# A nanobody against the sulfur carrier subunit of molybdopterin synthase

The target was the sulfur carrier subunit of molybdopterin synthase, from a bacterium of the Terrabacteria group. Proteins of this family deliver sulfur on their C-terminal glycine during molybdenum cofactor synthesis.

Target sequence: MSQVTVLLRGAYRDFAGRSRMSVDAATVGEALERAIEACPALRERVRDEHGRLREHLNVFANDEDIRRLDGERTALNEGDIVHLIPAISGG

Starting nanobody, 115 residues: QLQLVESGGGLVQAGGSMRLSCAASRNANLFLRGWHRQAPGKQRELVAKIILSLPDYADSVKGRFTISRDNTKNTVYLQMNSLKVEDTAVYYCAADEDDDEWSYWGQGTQVTVSS

Predicted structure:
């Protein structure tokens, strides 16, 4: 378990009512679940009905898009930052 | 303390190209870097921003301007192509470490596009 920061940008900041939260997580997927547990309004904005990440959500681990890493299985280290950034696309 | 230094401005003919550079004194581009401009008699406006690897542009410059970054030099670039007289302005680079507010600004560099 590592203490990491989840940063919420744009619409995700509005949905959560906060720009950041600190969570304990070993992977990106776990960090997202901790964020959703802290702010349940995020669940339907982050995940579809099959539990997969929404297509219009960009998730970064530090400077790297997780789609170029191991996705939600991407491992996190102490002090890492997970960014939730909305894509610019028609809703 | 973060310092931003612009370079690359000057005089250019309409239709020409110019590249602006913005060097940061440390790795302040973890989140938000960008370029704003202010034409005579107008309010400062956002031209382009880059959040991590995700660029975004004002409609007036889409397709003509490209923002990019060089992580090894803590530098952000604005490549300006197909320049118009309307692009004449002082161009400011800006940055923020943690949020959507532009907390750090350079001194600006003049770009003048002549017909």
């Amino acid at each position: 378990m590592s203490q990491v920061t989840v940063l919420l940008r744009g619409a995700y900041r509005d949905f959560a009512g906060r720009s950041r939260m600190s969570v304990d997580a070993a992977t990106v997927g776990e960090a997202l679940e901790r964020a959703i547990e802290a702010c349940p309004a995020l669940r339907e904005r982050v995940r579809d009905e099959h539990g997969r990440l929404r297509e219009h959500l960009n998730v970064f681990a530090n400077d790297e898009d997780i789609r170029r890493l191991d996705g939600e299985r991407t491992a996190l280290n102490e002090g890492d930052i997970v960014h939730l950034i909305p894509a610019i696309s028609g809703g | 303390q973060l310092q931003l230094v612009e370079s690359g401005g000057g005089l250019v003919q309409a239709g020409g190209s110019m590249r602006l550079s913005c060097a940061a004194s440390r790795n302040a581009n973890l989140f938000l870097r960008g370029w704003h401009r202010q034409a005579p008699g107008k309010q400062r406006e956002l031209v382009a921003k880059i959040i991590l690897s995700l660029p975004d542009y004002a409609d007036s410059v889409k397709g003509r301007f490209t923002i990019s970054r060089d992580n090894t030099k803590n530098t952000v670039y604005l490549q300006m192509n197909s320049l118009k007289v309307e692009d004449t302005a002082v161009y400011y680079c800006a940055a923020d470490e943690d949020d959507d507010e532009w907390s750090y600004w350079g001194q600006g560099t003049q770009v003048t596009v002549s017909s």

The target site comprised strand residues Arg9, Asn58, Phe60, His83, Ile85 and Pro86, helical Arg13, loop residues Asn62 and Asp63, and the tail from Ile88 to Gly91. Numbering is sequential along each chain and follows no antibody scheme.

All structures were computed, so every effect on binding is a prediction rather than a measurement. Each step changed the incumbent, the best nanobody so far.

## Step 1: Leu54 to Tyr

Leu54 in CDR2 became Tyr. The starting design had no reliable pose, so the leucine had no assignable contacts. The Tyr54 variant lost predicted affinity. It also lacked a pose, leaving the loss unexplained.

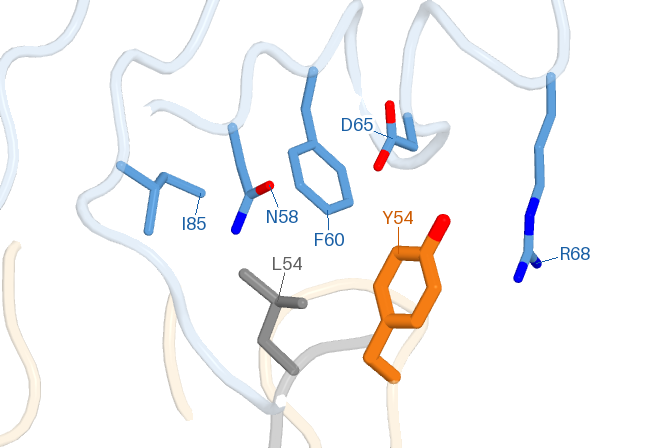
Leu54 to Tyr, with the old side chain gray, the new one orange, and target Asn58, Phe60, Asp65, Arg68 and Ile85 blue. Dashes in these pictures mark polar contacts in a single prediction; the text follows the consensus of the predictions, so the two can differ.

## Step 2: Phe31 to His, Leu54 to Phe, Asp56 to Pro, Asp100 to Tyr

These changes spanned all three CDRs, at positions without known contacts. Of incumbent and variant, the better predicted binder was the incumbent. The variant could not be placed reliably, and no single change could be blamed.

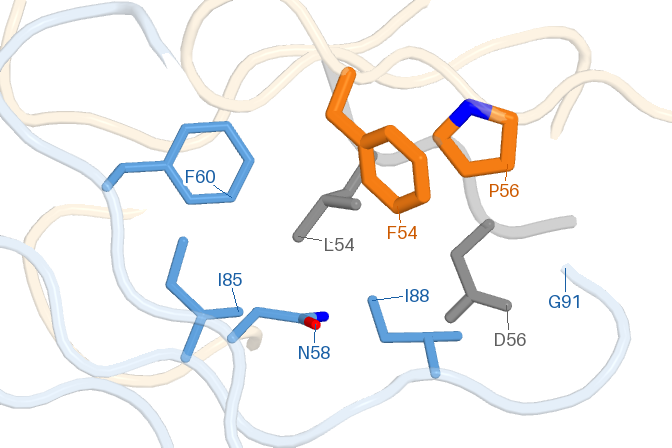
Leu54 to Phe and Asp56 to Pro, with target Asn58, Phe60, Ile85, Ile88 and Gly91.

## Step 3: Leu52 to Tyr, Ser53 to Trp, Asp99 to Glu

Two CDR2 residues became aromatic and a CDR3 acid was lengthened, again without known partners. With these changes in place, predicted binding fell. No dependable pose emerged to explain why, and the starting design remained.

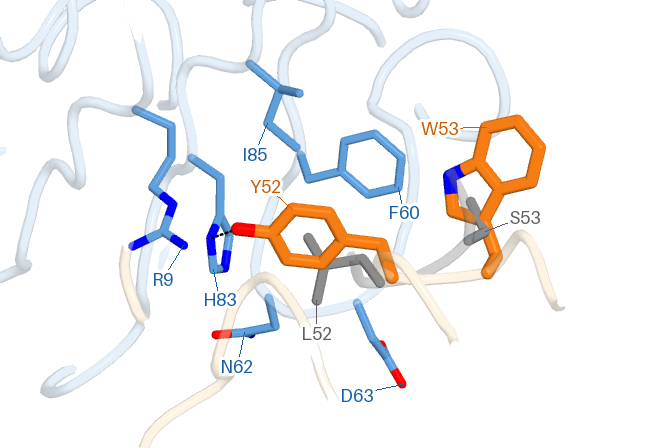
Leu52 to Tyr and Ser53 to Trp, with target Arg9, Phe60, Asn62, Asp63, His83 and Ile85.

## Step 4: Ile51 to Leu

Ile51 in CDR2, its contacts undefined, became its isomer leucine. The result was a tighter predicted binder, which became the incumbent. A credible pose appeared, with Leu51 against target Arg9 and Ile85. Moving the branch away from the backbone may have improved the fit to their aliphatic surfaces in this background.

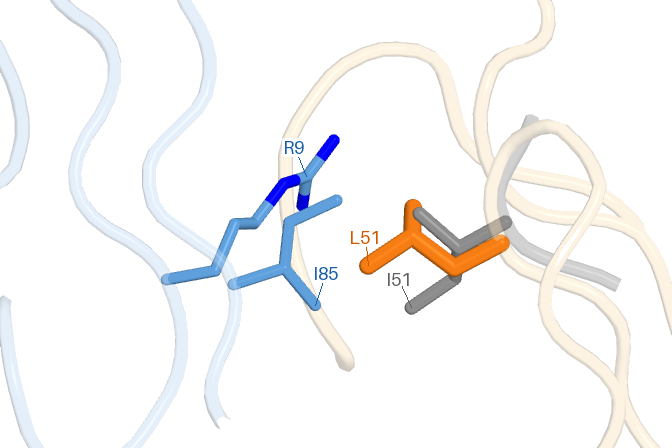
Ile51 to Leu, beside target Arg9 and Ile85.

## Step 5: Leu54 to Arg

Leu54, which rested on target Asn58, Phe60 and Ile85, became Arg. The Arg54 variant lost much of its predicted affinity and was dropped. The pose became uncertain again, probably because this largely nonpolar patch could not compensate for stripping water from a charge.

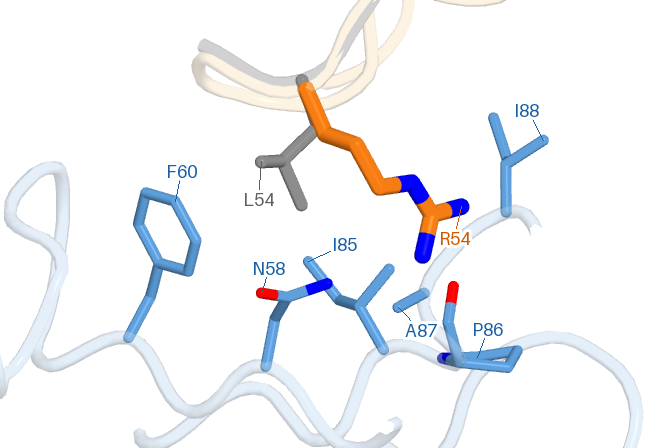
Leu54 to Arg, laid onto the earlier design's pose, with target Asn58, Phe60 and Ile85 through Ile88.

## Step 6: Phe31 to Leu, Pro55 to Thr, Asp56 to Tyr

Phe31 in CDR1 lay against target Leu7, Ile81 and His83. In CDR2, Pro55 grazed target Ile88 and Asp56 packed against it. Between incumbent and variant, the predictions favored the variant by far, and all three changes were carried forward.

The pose shifted. Leu31 only brushed target Arg9 and Thr55 grazed Ile88, while Tyr56 covered Ser89 and Gly90. The backbone of binder Leu30 hydrogen-bonded to Arg9, and binder Lys49 met Ile88 and bonded to the Ser89 backbone. A better hold on the tail plausibly contributed, although no change was isolated.

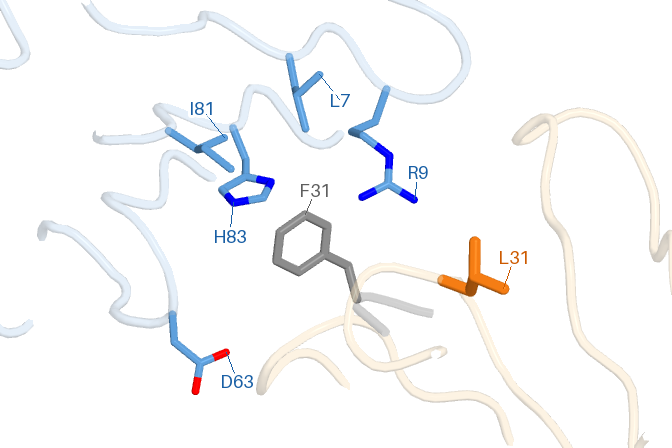
Phe31 to Leu, with target Leu7, Arg9, Asp63, Ile81 and His83.

## Step 7: Leu32 to Tyr

Leu32 in CDR1, in faint contact with target Arg9, became Tyr. With Tyr32 in place, predicted binding fell sharply, and the incumbent stayed.

The tyrosine also just reached Arg9. Binder Leu31 packed against that arginine, and binder Asp98 and Asp99 formed salt bridges with Arg9 and Arg13, respectively. However, Arg9 lost its contacts with binder Leu30 and Leu51, and binder Arg69 lost its bridge to target Asp63. The rearrangement apparently cost more than it returned.

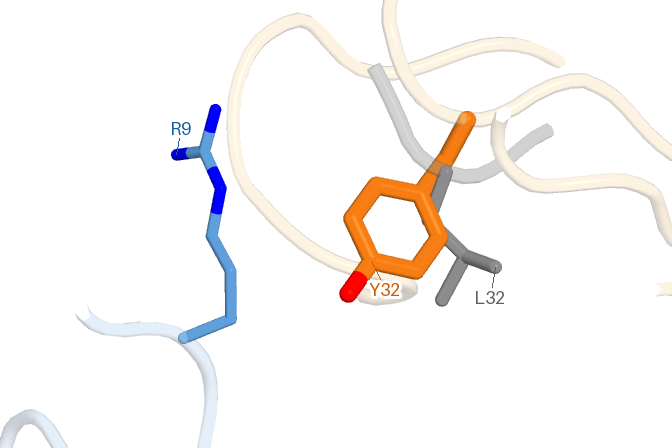
Leu32 to Tyr, beside target Arg9.

## Step 8: Lys49 to Phe, Leu52 to Trp, Leu54 to Ile, Asp99 to Gln

In CDR2, Lys49 held the target's tail, Leu52 touched its Phe60 and His83, and Leu54 its Asn58, Phe60, Ile85 and Ile88. Asp99 in CDR3 formed a salt bridge with target Arg9. Replacing all four gave a far looser predicted binder than the incumbent. No reliable pose survived, perhaps because several working contacts were disturbed at once.

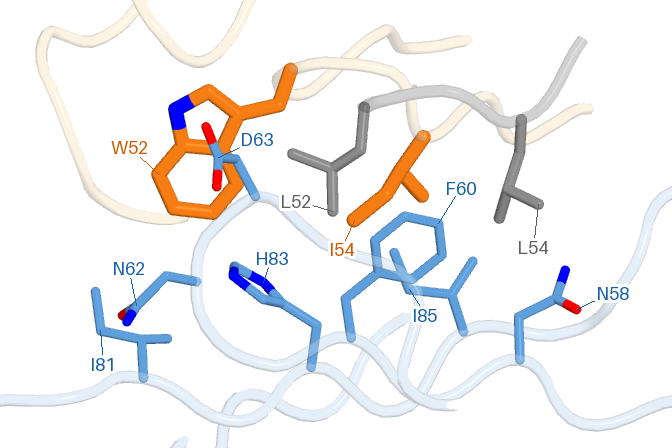
Leu54 to Ile and Leu52 to Trp, with target residues including Asn58, Phe60, His83 and Ile85.

## Step 9: Glu97 to Asp

Glu97 in CDR3, which had no lasting target contact, was shortened to Asp. The Asp97 variant kept about the same predicted affinity and was not adopted. Asp97 found no steady partner either, and a new salt bridge from binder Asp98 to target Arg13 brought no evident benefit.

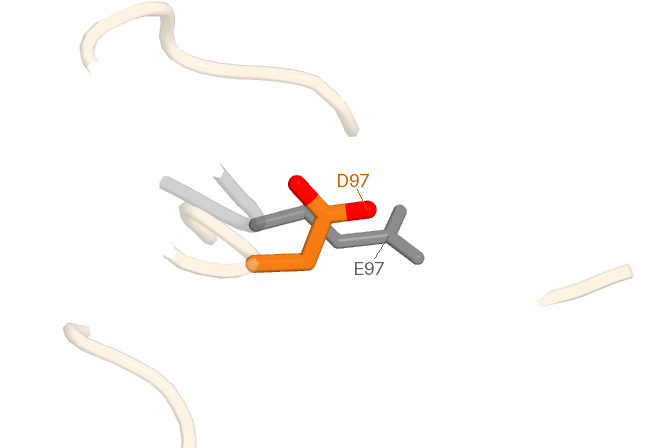
Glu97 to Asp, with no target residue near enough to draw.

## Step 10: Leu51 to Ile

Leu51, lying against target Arg9 and Ile85, reverted to Ile. Of the two designs, neither was the clearly better predicted binder, so Leu51 stayed. Isoleucine kept both contacts, suggesting that this background accommodated either shape.

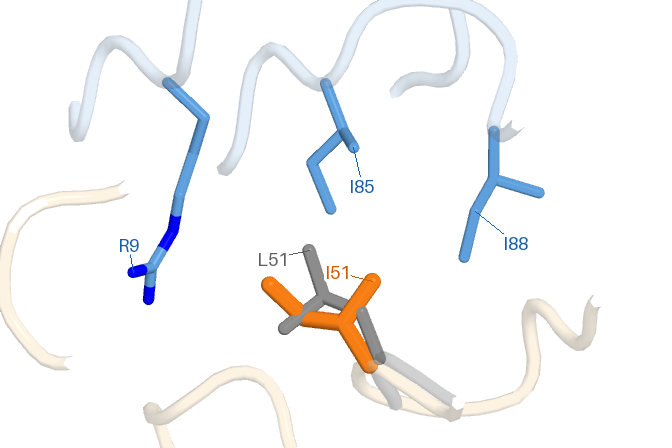
Leu51 to Ile, with target Arg9, Ile85 and Ile88.

## Step 11: Leu51 to Ile, Ser53 to Met, Asp98 to Trp

The same reversion accompanied changes at Ser53, which grazed target Phe60, and Asp98, whose backbone hydrogen-bonded to target Arg13. With all three in place, predicted binding fell far below the incumbent's.

Met53 packed against Phe60, Trp98 spread over target Leu7, Arg13, Ser19 and Arg20, and binder Leu30 reached Ile81. Yet Ile51 lost Ile85, and the bridge from binder Arg69 to Asp63 broke. Added bulk may have displaced better contacts, and an acid near Arg13 was also sacrificed.

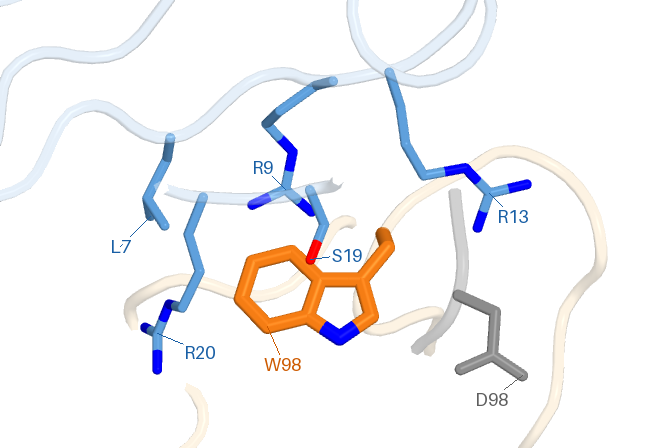
Asp98 to Trp, with target Leu7, Arg9, Arg13, Ser19 and Arg20.

## Step 12: Ser53 to Glu

Ser53, at the edge of target Phe60, became Glu. The result was a looser predicted binder than the incumbent. Glu53 leaned on Phe60 and paired with target Arg68, but also approached target Glu64. Repulsion and partial burial of the charge probably outweighed the salt bridge.

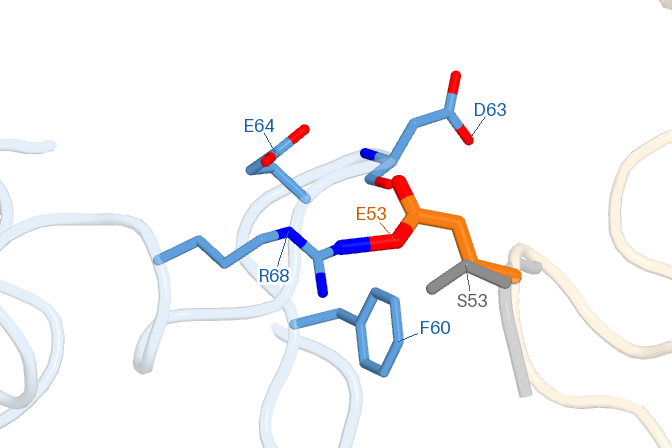
Ser53 to Glu, with target Phe60, Asp63, Glu64 and Arg68.

## Step 13: Ala28 to Ser, Asn29 to Arg, Leu32 to Tyr, Glu97 to Asp

Ala28 and Asn29 in CDR1, like Glu97, had no steady partner, while Leu32 brushed target Arg9. The combined variant gained predicted affinity and became the incumbent.

Arg29 formed a salt bridge with target Asp63, replacing that of binder Arg69. Ser28 remained free, Tyr32 skimmed target Arg9, Ile85, Pro86 and Ile88, and the Asp97 backbone hydrogen-bonded to Arg9. Binder Asp98 exchanged its backbone bond to Arg13 for a salt bridge, and binder Asp100 no longer sat near the like charge of target Asp14.

Better charge pairing was a plausible cause, but Arg29 was never tested alone. Since Tyr32 alone had been harmful and Asp97 neutral, the gain seemed to depend on their company.

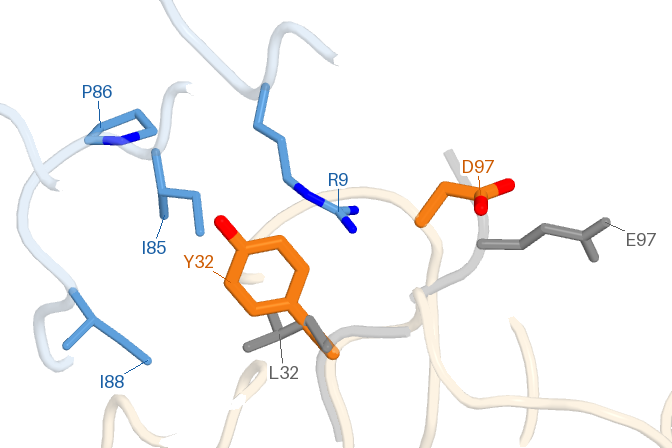
Leu32 to Tyr and Glu97 to Asp, with target Arg9, Ile85, Pro86 and Ile88.

## Step 14: Leu52 to Ala

Leu52, seated on target Phe60 and His83, became Ala. Of the two designs, the incumbent was by far the better predicted binder. The variant had no dependable pose, suggesting that a methyl group could not replace leucine's packing against the two rings.

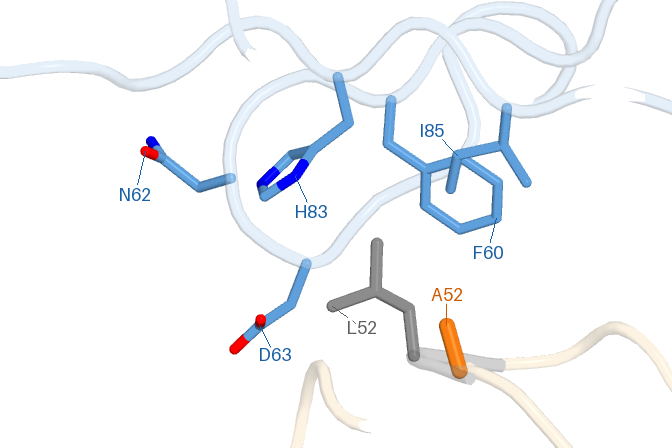
Leu52 to Ala, with target Phe60, Asn62, Asp63, His83 and Ile85.

## Step 15: Thr55 to Phe

Thr55, in glancing contact with target Ile88, became Phe. With Phe55 in place, predicted binding stayed about level, and Thr55 was kept. The ring likewise only grazed Ile88, so its extra surface apparently went unused.

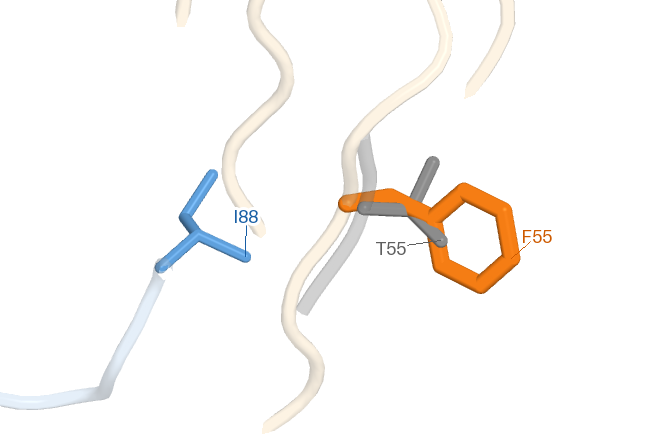
Thr55 to Phe, beside target Ile88.

## Step 16: Leu51 to Ile

Leu51, still against target Arg9 and Ile85, became Ile in the incumbent from step 13. This produced a far looser predicted binder, and leucine was retained.

Ile51 touched Ile85 and Ile88 but left Arg9. Binder Leu30 lost its bond to Arg9, and Leu54 lost Ile85. New contacts from binder Leu52 to Ile85, Tyr56 to Ile88 and Asp98 to Arg9 did not compensate. With binder Tyr32 now bordering the same patch, there may have been less room for a β-branched residue.

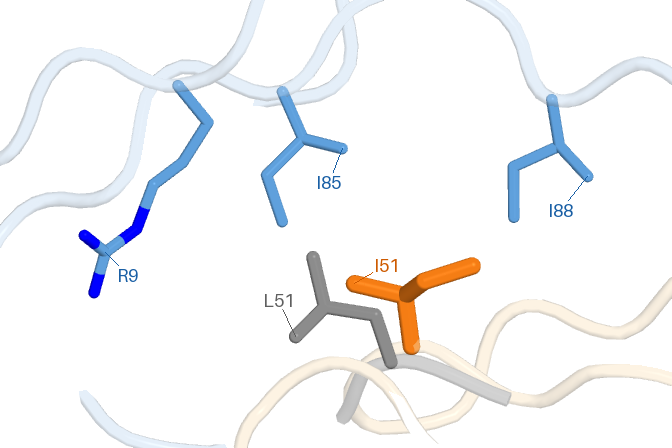
Leu51 to Ile, beside target Arg9, Ile85 and Ile88.

## The resulting design

The best design was that of step 13, predicted to bind far better than the start and with a confidently modeled interface. It carried Ser28, Arg29, Leu31, Tyr32, Leu51, Thr55, Tyr56 and Asp97.

Final sequence: QLQLVESGGGLVQAGGSMRLSCAASRNSRLLYRGWHRQAPGKQRELVAKILLSLTYYADSVKGRFTISRDNTKNTVYLQMNSLKVEDTAVYYCAADDDDDEWSYWGQGTQVTVSS

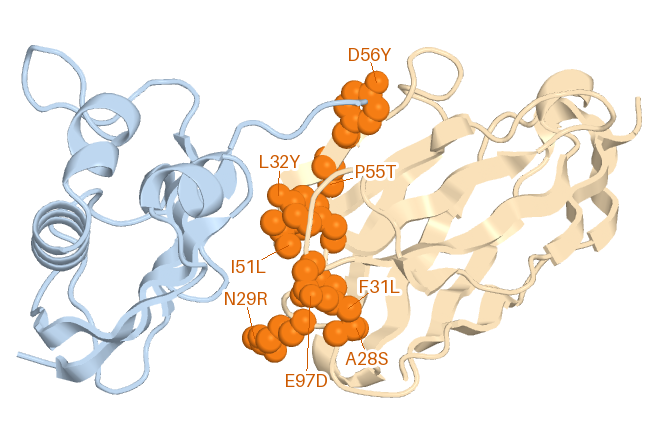
The final complex, with the target pale blue, the binder pale orange and side chains that differ from the start as orange spheres.

## What the target wanted

The predictions favored an aliphatic core in CDR2: Leu51 on target Arg9 and Ile85, Leu52 on Phe60 and His83, and Leu54 across Asn58, Phe60, Ile85 and Ile88. The target's tail was held by a hydrogen-bonding Lys49, an aromatic Tyr56 and framework Leu46. Around this core, the favored design paired Arg29 with target Asp63 and Asp98 with target Arg13, while the backbones of Leu30 and Asp97 bonded to target Arg9.

Binder position 55 accepted Thr or Phe. The predictions disfavored Arg or Tyr at 54, Ala at 52 and Glu at 53, as well as bulky combinations that gave up established contacts. Ile51 and Tyr32 were each tolerated in one background and costly in another, and both fared badly where target Arg9 lost its contacts with binder positions 30 and 51.